# Stepwise edits to an antibody Fv against a Streptomyces ANTAR domain-containing protein

The target was an ANTAR domain-containing protein from an unclassified Streptomyces.

Target sequence: MSEDHDLVEKITALHEEVARLRLAVASDAVVDQAIGVVITLGTLRPEEGWEVLQAVARQTGTKLLDVADHLVRWAHSGWLPDTLEQALDAALTRDAR

Starting Fv, numbered sequentially along each chain: VH: EVQLQESGPGLVKPSETLSLTCTVSGFKVMFHPVSWVRQPPGKGLEWLGVMNVLGIVNYNSVFKSRLTISKDNSKNQVSLKLSSVTAADTAVYYCARDANEDSPFDYWGQGTLVTVSS VL: DIVLTQSPDSLAVSLGERATINCRASESLYKEGYNALHWFQQKPGQPPKLLIYRASTRLSGIPDRFSGSGSRTDFTLTISSLQAEDVAVYYCHQDNGVLSTFGGGTKVEIK

Predicted starting complex, target first:
Amino acid sequence: MSEDHDLVEKITALHEEVARLRLAVASDAVVDQAIGVVITLGTLRPEEGWEVLQAVARQTGTKLLDVADHLVRWAHSGWLPDTLEQALDAALTRDAR
Amino acid sequence: EVQLQESGPGLVKPSETLSLTCTVSGFKVMFHPVSWVRQPPGKGLEWLGVMNVLGIVNYNSVFKSRLTISKDNSKNQVSLKLSSVTAADTAVYYCARDANEDSPFDYWGQGTLVTVSS
Amino acid sequence: DIVLTQSPDSLAVSLGERATINCRASESLYKEGYNALHWFQQKPGQPPKLLIYRASTRLSGIPDRFSGSGSRTDFTLTISSLQAEDVAVYYCHQDNGVLSTFGGGTKVEIK
Repeated sequence: MSEDHDLVEKITALHEEVARLRLAVASDAVVDQAIGVVITLGTLRPEEGWEVLQAVARQTGTKLLDVADHLVRWAHSGWLPDTLEQALDAALTRDAR
Repeated sequence: EVQLQESGPGLVKPSETLSLTCTVSGFKVMFHPVSWVRQPPGKGLEWLGVMNVLGIVNYNSVFKSRLTISKDNSKNQVSLKLSSVTAADTAVYYCARDANEDSPFDYWGQGTLVTVSS
Repeated sequence: DIVLTQSPDSLAVSLGERATINCRASESLYKEGYNALHWFQQKPGQPPKLLIYRASTRLSGIPDRFSGSGSRTDFTLTISSLQAEDVAVYYCHQDNGVLSTFGGGTKVEIK
């Protein structure tokens, strides 16, 4: 059992941690972009847009990142699954008061 | 059932503003863009413009200086205004849904004829 | 702006025979794995009707005699066996996500 084996394990663990951190950064950007879409759509403040995004995720049982990815792509392509559209509509209607 | 219906004056005087409304049922204009397209009698189709879901309007460059497209999400309506009209603006005006990446303009209104005449 | 040029301007075809309509784009319509070229049919007194999207995909409910082919700048709509109800003007259309363009149209008549 050499020090080389222990070093290889440590290097591998660091590479995995770097990969996890890079994914987290990319995921945060997509969520922020989706908040931008929602606040524009509903004429909302950023904190309200965040709450709408969370409500859509909760009501549809869809992961927040997946909801965000759909919304960002929808802003360009014009397509959104009916279940997400209905949940988004409901969340925006509640906030219009 | 998806339906689009154009409405507005059928006769408009030269130099005035043509104003049309597209009333939609079966989908929400908040979530689906609606384009305006016109067809002069005996001629081809001319795309005029669209407002996307984020409220950005893209106009055909030929008409950009005279066109205004707006929408009212609460009434589920999209509106078109064309200023300073001439006889060349006589046409059937359509609104059409730009559905998704798989089927653009999948639903059209019946069209409304607007005649520009003194 | 992208220009779509259709040919011919008009076409007379005997019942049951093949009709072929061409559309040429001034620049490539290929993007993200597909060609953004669509075909519409317009019968007299009616609004246009979507037949084929993304060059070759028939919309649900469109008869099998309609087919689309081509890529990038050169596209074809084929009616394999013309029927009386196919008498119409046919338009190609592109949408680059910002602006839409229609071709000039091709009138199909029975010979």

None of these binders was made or assayed; all structures and binding effects were predicted.

## Step 1. Heavy K to R at position 28, F to N at position 31 and L to M at position 54

When these edits were made, predicted binding fell sharply, and the starting design remained the incumbent. In its CDR-H1, heavy K28 formed a salt bridge with target D89, while heavy F31 lay against target W74, E85, L88 and D89. Heavy L54, in CDR-H2, rested on target V37 and T40.

The variant could not be placed reliably on the target. Replacing a well-packed ring with a small polar amide was a plausible cause, although no edit was isolated.

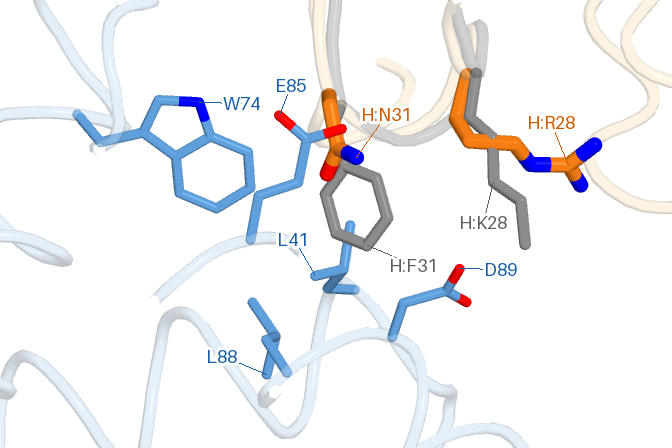
Heavy F to N at position 31 and K to R at position 28, overlaid on the earlier pose, with old side chains gray, new ones orange and target L41, W74, E85, L88 and D89 blue. Throughout, dashed lines are the polar contacts of just the one model drawn; only those that persist from model to model count as bonds in the text.

## Step 2. Heavy N to R at position 52

The heavy R52 variant was predicted to bind more tightly than the incumbent and replaced it. The asparagine, in CDR-H2, had made no lasting contact, whereas the longer arginine grazed target A75 and H76. Heavy F31 also gained packing against target L92, and heavy L54 against target L41. The benefit may therefore have come partly from closer seating of these hydrophobic residues.

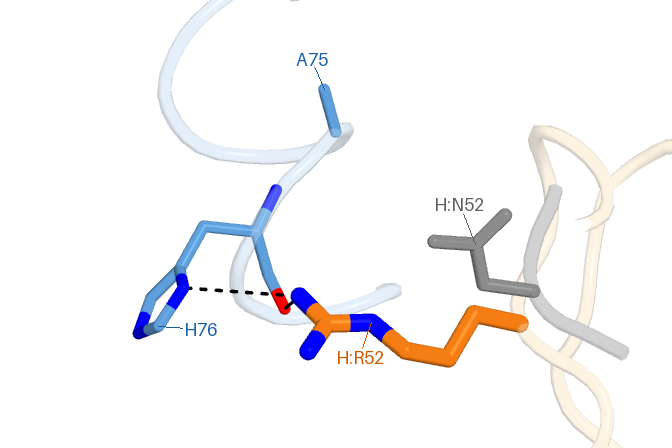
Heavy N to R at position 52, beside target A75 and H76.

## Step 3. Heavy D to W at position 102; light E to D at position 32 and G to N at position 97

Following these edits, predicted binding was enhanced, and all three were carried forward. Heavy D102, in CDR-H3, had not engaged the target, but the tryptophan lay against target W79. The light positions, in CDR-L1 and CDR-L3, made no persistent contact before or after. Pairing of the broad aromatic side chains was the likeliest explanation, though it was not tested separately.

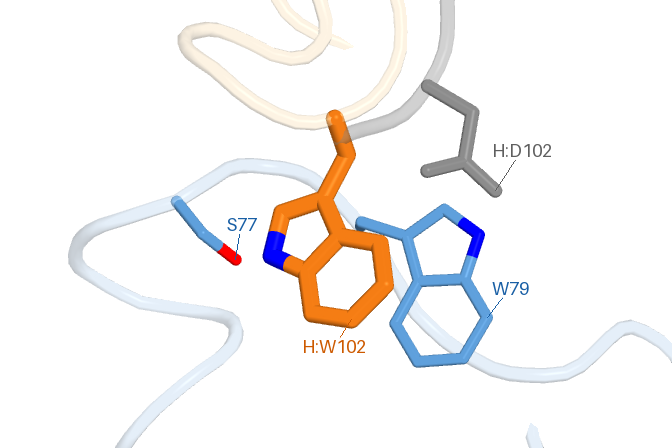
Heavy D to W at position 102, with target S77 and W79.

## Step 4. Heavy R to N at position 52, V to M at position 53 and L to F at position 54

For these CDR-H2 edits, the computed verdict was no appreciable difference, and the incumbent stood. Heavy M53 kept the valine's contact with target W74 and extended to A75 and G78. Heavy F54 covered target V37 and L41, as leucine had, and added A75. Restoring heavy N52 removed the glancing contact with target A75 and H76. The extra packing may have offset the loss of the arginine.

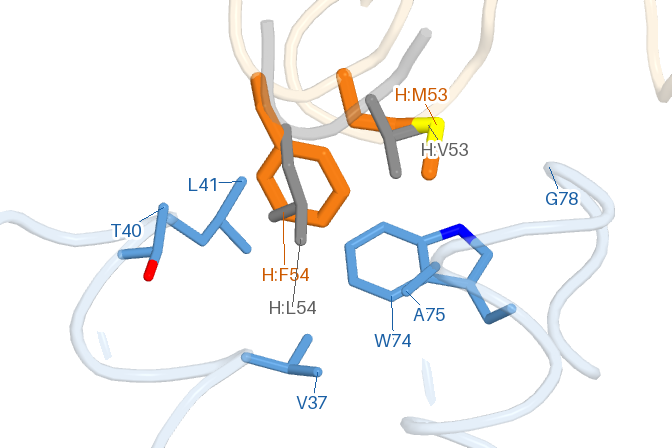
Heavy L to F at position 54 and V to M at position 53, with target V37, T40, L41, W74, A75 and G78.

## Step 5. Heavy F to Y at position 31, H to P at position 32 and R to S at position 52

With these edits in place, modelled binding dropped steeply, and none was kept. Heavy F31 had been packed among target L41, W74, L88 and their neighbours, and heavy H32 had hydrogen bonded to target E85. The variant gave no dependable pose. Proline lacks histidine's hydrogen-bonding side chain and may have distorted CDR-H1, while serine lacks arginine's reach, but the effects could not be separated.

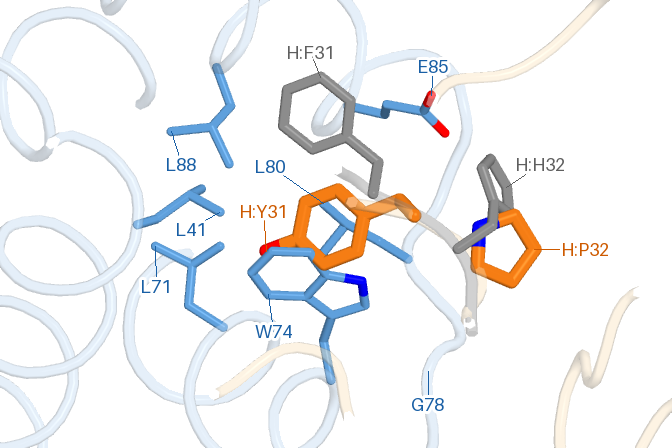
Heavy F to Y at position 31 and H to P at position 32, overlaid on the earlier pose near target L41, W74, E85 and L88.

## Step 6. Heavy K to M at position 28 and A to V at position 99; light V to I at position 98

This variant was predicted to bind far less tightly than the incumbent and was discarded. Methionine removed the charge that paired heavy K28 with target D89. Heavy A99, in CDR-H3, had skimmed target S77, G78 and W79, and light V98, in CDR-L3, had brushed target H76. The new binding geometry was uncertain, leaving the lost salt bridge and crowding by the branched valine as possible causes.

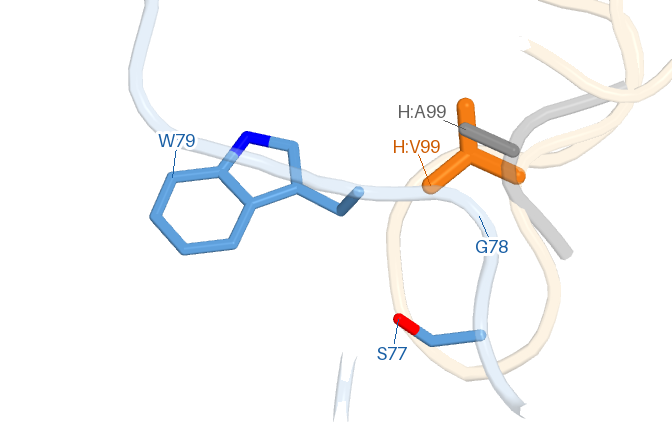
Heavy A to V at position 99, near target S77, G78 and W79.

## Step 7. Heavy K to Y at position 28, F to Q at position 31 and H to Y at position 32

Following these CDR-H1 edits, predicted binding was greatly reduced, and the incumbent was retained. The edits replaced the lysine paired with target D89, the histidine bonded to target E85 and the ring packed against target W74 and L88. No trustworthy complex emerged, suggesting that aromatic rings at nearby positions could not make up for those interactions.

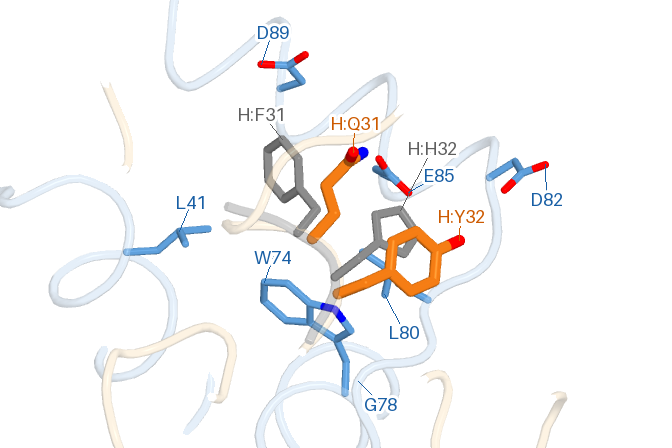
Heavy F to Q at position 31 and H to Y at position 32, overlaid on the earlier pose near target L41, W74, E85 and D89.

## Step 8. Heavy F to M at position 31

For methionine at heavy position 31, the computed verdict was weaker binding, so phenylalanine stayed. Heavy M31 preserved the backbone hydrogen bond to target W74 and the packing against W74, E85, L88 and D89, but lost target L41 and L92. Hydrophobicity alone appeared insufficient: the narrow, flexible side chain probably filled the space between these helical residues less completely than a ring.

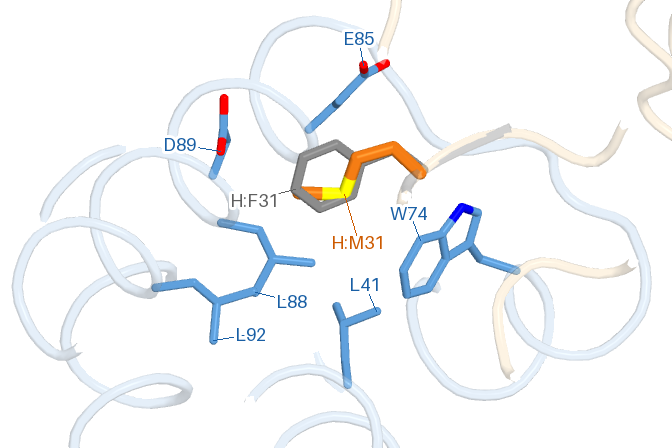
Heavy F to M at position 31, among target L41, W74, E85, L88, D89 and L92.

## Step 9. Heavy V to M at position 34

When heavy V34 became methionine, predicted binding went up, and the variant became the incumbent. Neither residue at this CDR-H1 position made sustained contact with the target. Heavy R52, however, gained a hydrogen bond to the backbone of target H76. The larger side chain may have acted indirectly, adjusting how the binding loops were supported.

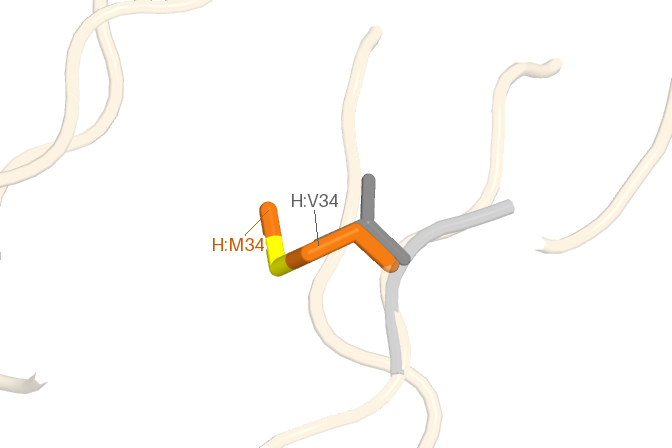
Heavy V to M at position 34, with no target residue near enough to be drawn.

## Step 10. Heavy F to A at position 31

The heavy A31 variant was predicted to bind much less tightly than the incumbent and was rejected. Only a methyl group remained where the ring had spanned target L41, W74, E85, L88, D89 and L92, and the Fv no longer had a well-defined placement. Together with the smaller penalty for methionine, this single edit suggested that bulk at heavy position 31 anchored the interface.

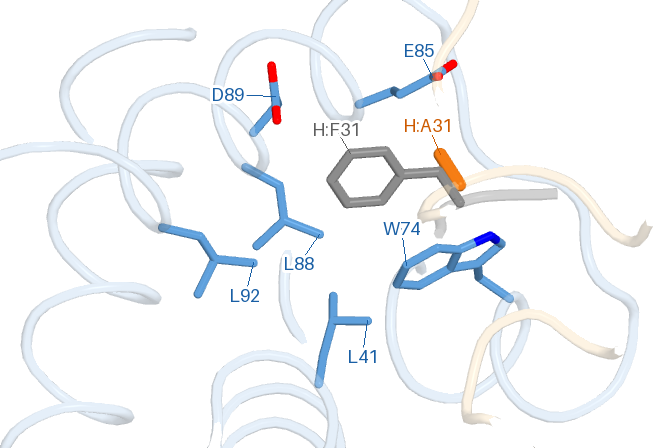
Heavy F to A at position 31, among target L41, W74, E85, L88, D89 and L92.

## Step 11. Heavy L to A at position 54, A to Y at position 99 and E to D at position 101

Following these edits, modelled binding was severely reduced, and the incumbent stood. Heavy A54 lost the leucine's packing against target V37, T40 and L41. CDR-H3 meanwhile gained contacts: heavy Y99 settled against target G78 and W79, and heavy D101 and N100 hydrogen bonded to target H76. Uncovering the largely hydrophobic patch beneath the leucine may have outweighed these additions, although the CDR-H3 edits could have carried costs of their own.

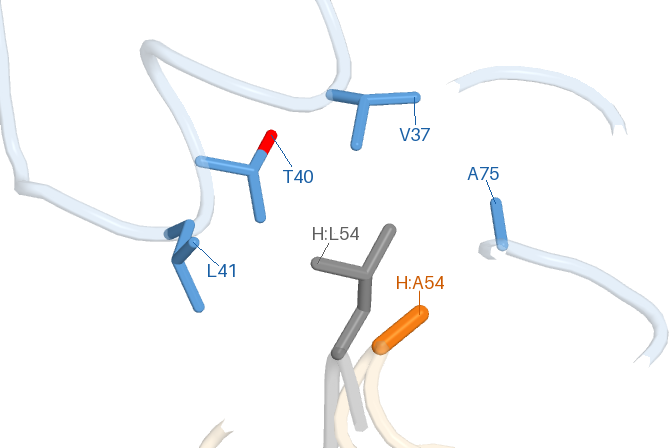
Heavy L to A at position 54, with target V37, T40, L41 and A75.

## Step 12. Heavy G to D at position 55 and S to I at position 103; light V to F at position 98

For this combination, the prediction was better binding, and all three edits were adopted. Light F98 packed against target H76 and S77, where the incumbent's valine had made no regular contact. Heavy positions 55 and 103, in CDR-H2 and CDR-H3, remained unengaged.

Elsewhere, heavy V53 gained target A75 and heavy A99 gained target W79, while heavy L54 lost target V37. The reach of the new ring was the most direct explanation, but its share was not isolated.

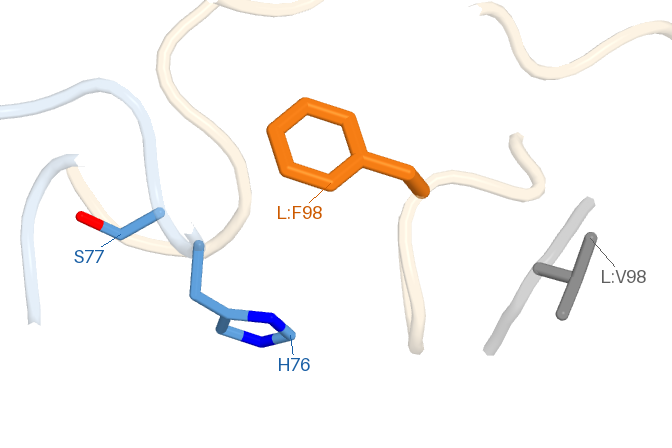
Light V to F at position 98, beside target H76 and S77, with the old binder overlaid on the new pose.

## Step 13. Heavy P to E at position 33, V to F at position 53 and L to P at position 54

Once these edits were made, predicted binding fell a long way, and they were dropped. Heavy E33 touched target G78, as proline had. Heavy F53 spread beyond target W74 and A75 onto V37, T40 and L41, while heavy P54 kept target T40 but lost L41.

Heavy R52 also lost its bond to the target H76 backbone, and heavy A99 its packing against target W79. Removing a proline from one loop and adding one to another may have reshaped both.

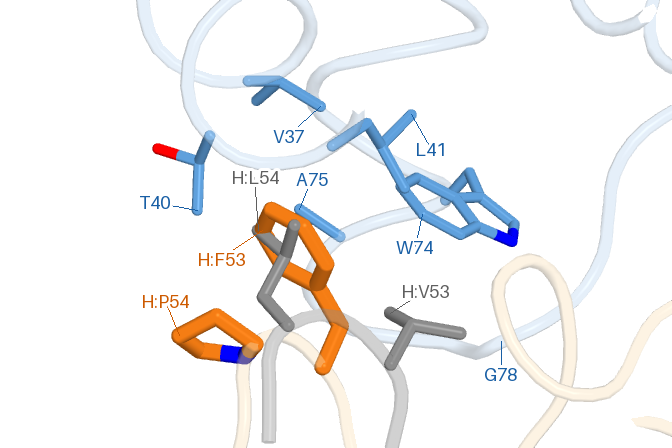
Heavy V to F at position 53 and L to P at position 54, with target V37, T40, L41, W74, A75 and G78.

## Step 14. Heavy F to Y at position 31, N to I at position 100 and W to Y at position 102

This variant was predicted to bind more tightly than the incumbent and succeeded it. Heavy Y31 added a hydrogen bond to target D89 and kept the backbone bond to target W74, though it no longer packed against W74 or L92. Heavy I100 preserved a backbone-to-backbone bond with target S77, and heavy Y102 still lay on target W79. Heavy R52 lost its bond to target H76.

A ring bearing a hydroxyl plausibly suited this partly hydrophobic, partly acidic site, although the credit could not be assigned. Its acceptance here pointed toward the other edits as the trouble in step 5.

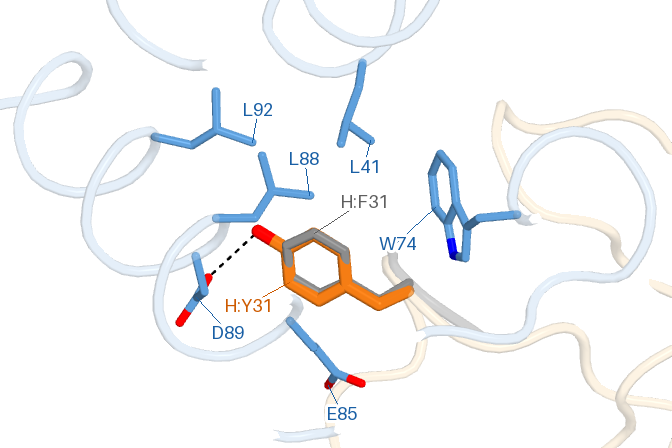
Heavy F to Y at position 31, among target L41, W74, E85, L88, D89 and L92.

## Step 15. Heavy L to S at position 54 and E to D at position 101; light F to W at position 98

Following these edits, predicted binding was sharply reduced, and none was retained. The small, polar heavy S54 gave up the leucine's contacts with target T40, L41 and W74. Heavy D101 kept the hydrogen bond to target H76, and light W98 lay against target S77 instead of H76. Heavy V53 lost target A75, while heavy Y31 gained packing against target W74. Loss of the leucine was the likeliest cause, but aspartate at heavy position 101 had accompanied it in step 11 too.

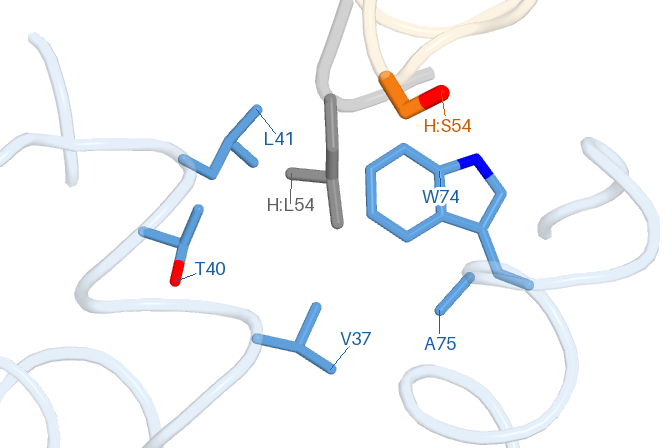
Heavy L to S at position 54, with target V37, T40, L41, W74 and A75.

## Step 16. Heavy Y to W at position 102

For the return to heavy W102, the computed verdict was essentially no change, and tyrosine stayed. Both rings packed against target W79, so either apparently offered enough aromatic surface. This implied that the gain in step 14 had come from heavy position 31, position 100 or both.

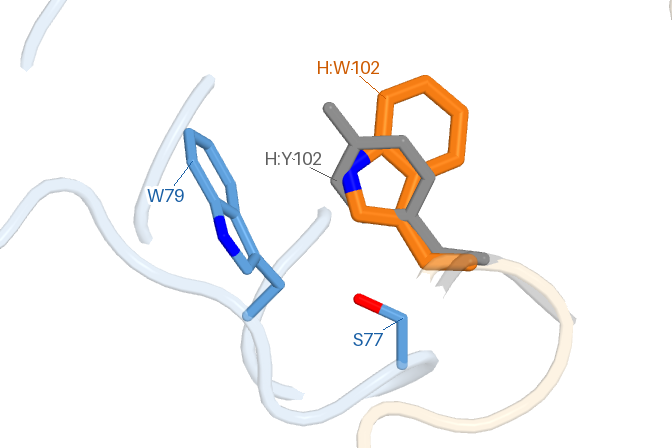
Heavy Y to W at position 102, with target S77 and W79.

## Step 17. Light F to L at position 98

When light F98 became leucine, predicted binding stayed about level, and the incumbent was kept. Leucine maintained the packing against target H76, suggesting that this contact did not require a ring. Heavy R52 gained hydrogen bonds to the backbone of target A75 and H76, and heavy I100 packed against target S77, but these additions brought no evident net benefit.

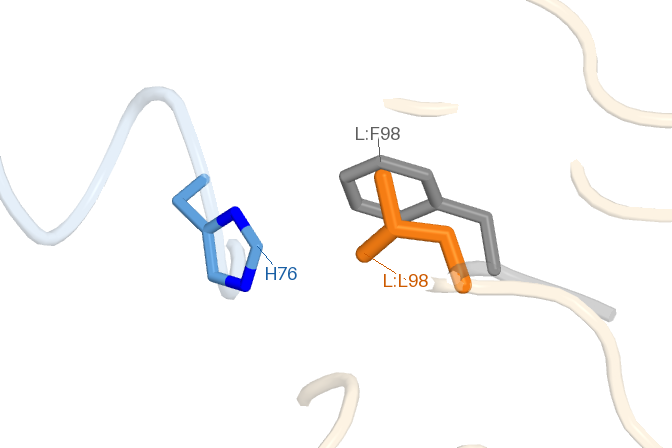
Light F to L at position 98, beside target H76.

## Step 18. Heavy A to G at position 99

The heavy G99 variant was predicted to bind less tightly than the incumbent and was not adopted. Alanine had rested against target W79, whereas glycine made no stable contact. The missing methyl group probably accounted for the loss, perhaps together with greater flexibility in CDR-H3.

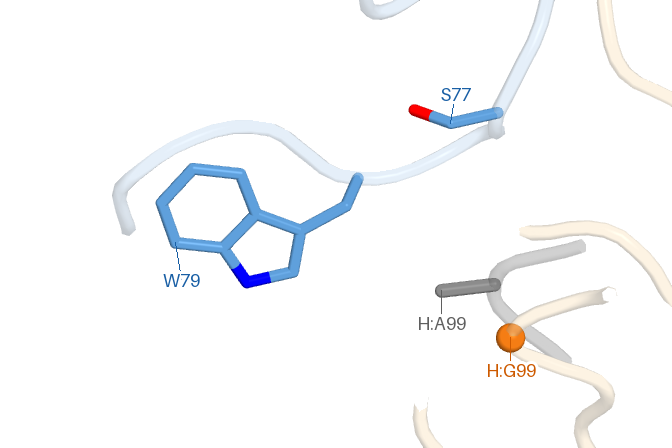
Heavy A to G at position 99, with target S77 and W79.

## The final design and what the predictions favored

The best design was the incumbent from step 14, predicted to bind far better than the start, with a confidently modelled interface. It carried heavy Y31, M34, R52, D55, I100, Y102 and I103, and light D32, N97 and F98.

Final Fv: VH: EVQLQESGPGLVKPSETLSLTCTVSGFKVMYHPMSWVRQPPGKGLEWLGVMRVLDIVNYNSVFKSRLTISKDNSKNQVSLKLSSVTAADTAVYYCARDAIEYIPFDYWGQGTLVTVSS VL: DIVLTQSPDSLAVSLGERATINCRASESLYKDGYNALHWFQQKPGQPPKLLIYRASTRLSGIPDRFSGSGSRTDFTLTISSLQAEDVAVYYCHQDNNFLSTFGGGTKVEIK

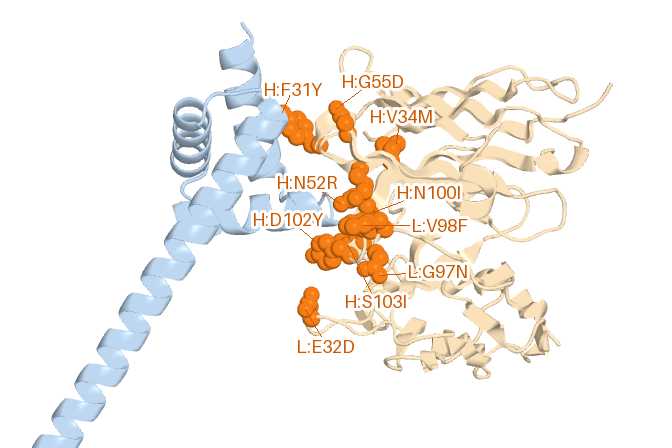
The final complex, with the target pale blue, the binder pale orange and side chains that differ from the start as orange spheres.

The predictions favored an aromatic anchor at heavy position 31, facing target L41, E85, L88 and D89. Phenylalanine and tyrosine both served, while methionine was weaker and alanine much weaker. Beside it, heavy K28 and H32 supplied a positive charge for target D89 and a hydrogen bond for target E85. Every variant replacing either fared far worse, though always with other edits present.

Heavy position 54 appeared to need a sizeable hydrophobic side chain over target T40 and L41. Leucine served throughout, and phenylalanine was tolerated in combination. Target W79 was best met by alanine at heavy position 99 and tyrosine or tryptophan at heavy position 102, and target H76 by phenylalanine or leucine at light position 98. Heavy R52 and M34 each improved predicted binding as single edits despite little or no direct contact.

The predictions argued against shrinking heavy positions 31 and 99 and, less conclusively, against small residues at heavy position 54, bulkier ones at heavy position 99 and proline at heavy positions 32 or 54. Added contacts elsewhere did not rescue variants in which heavy position 54 had lost its hold on target L41.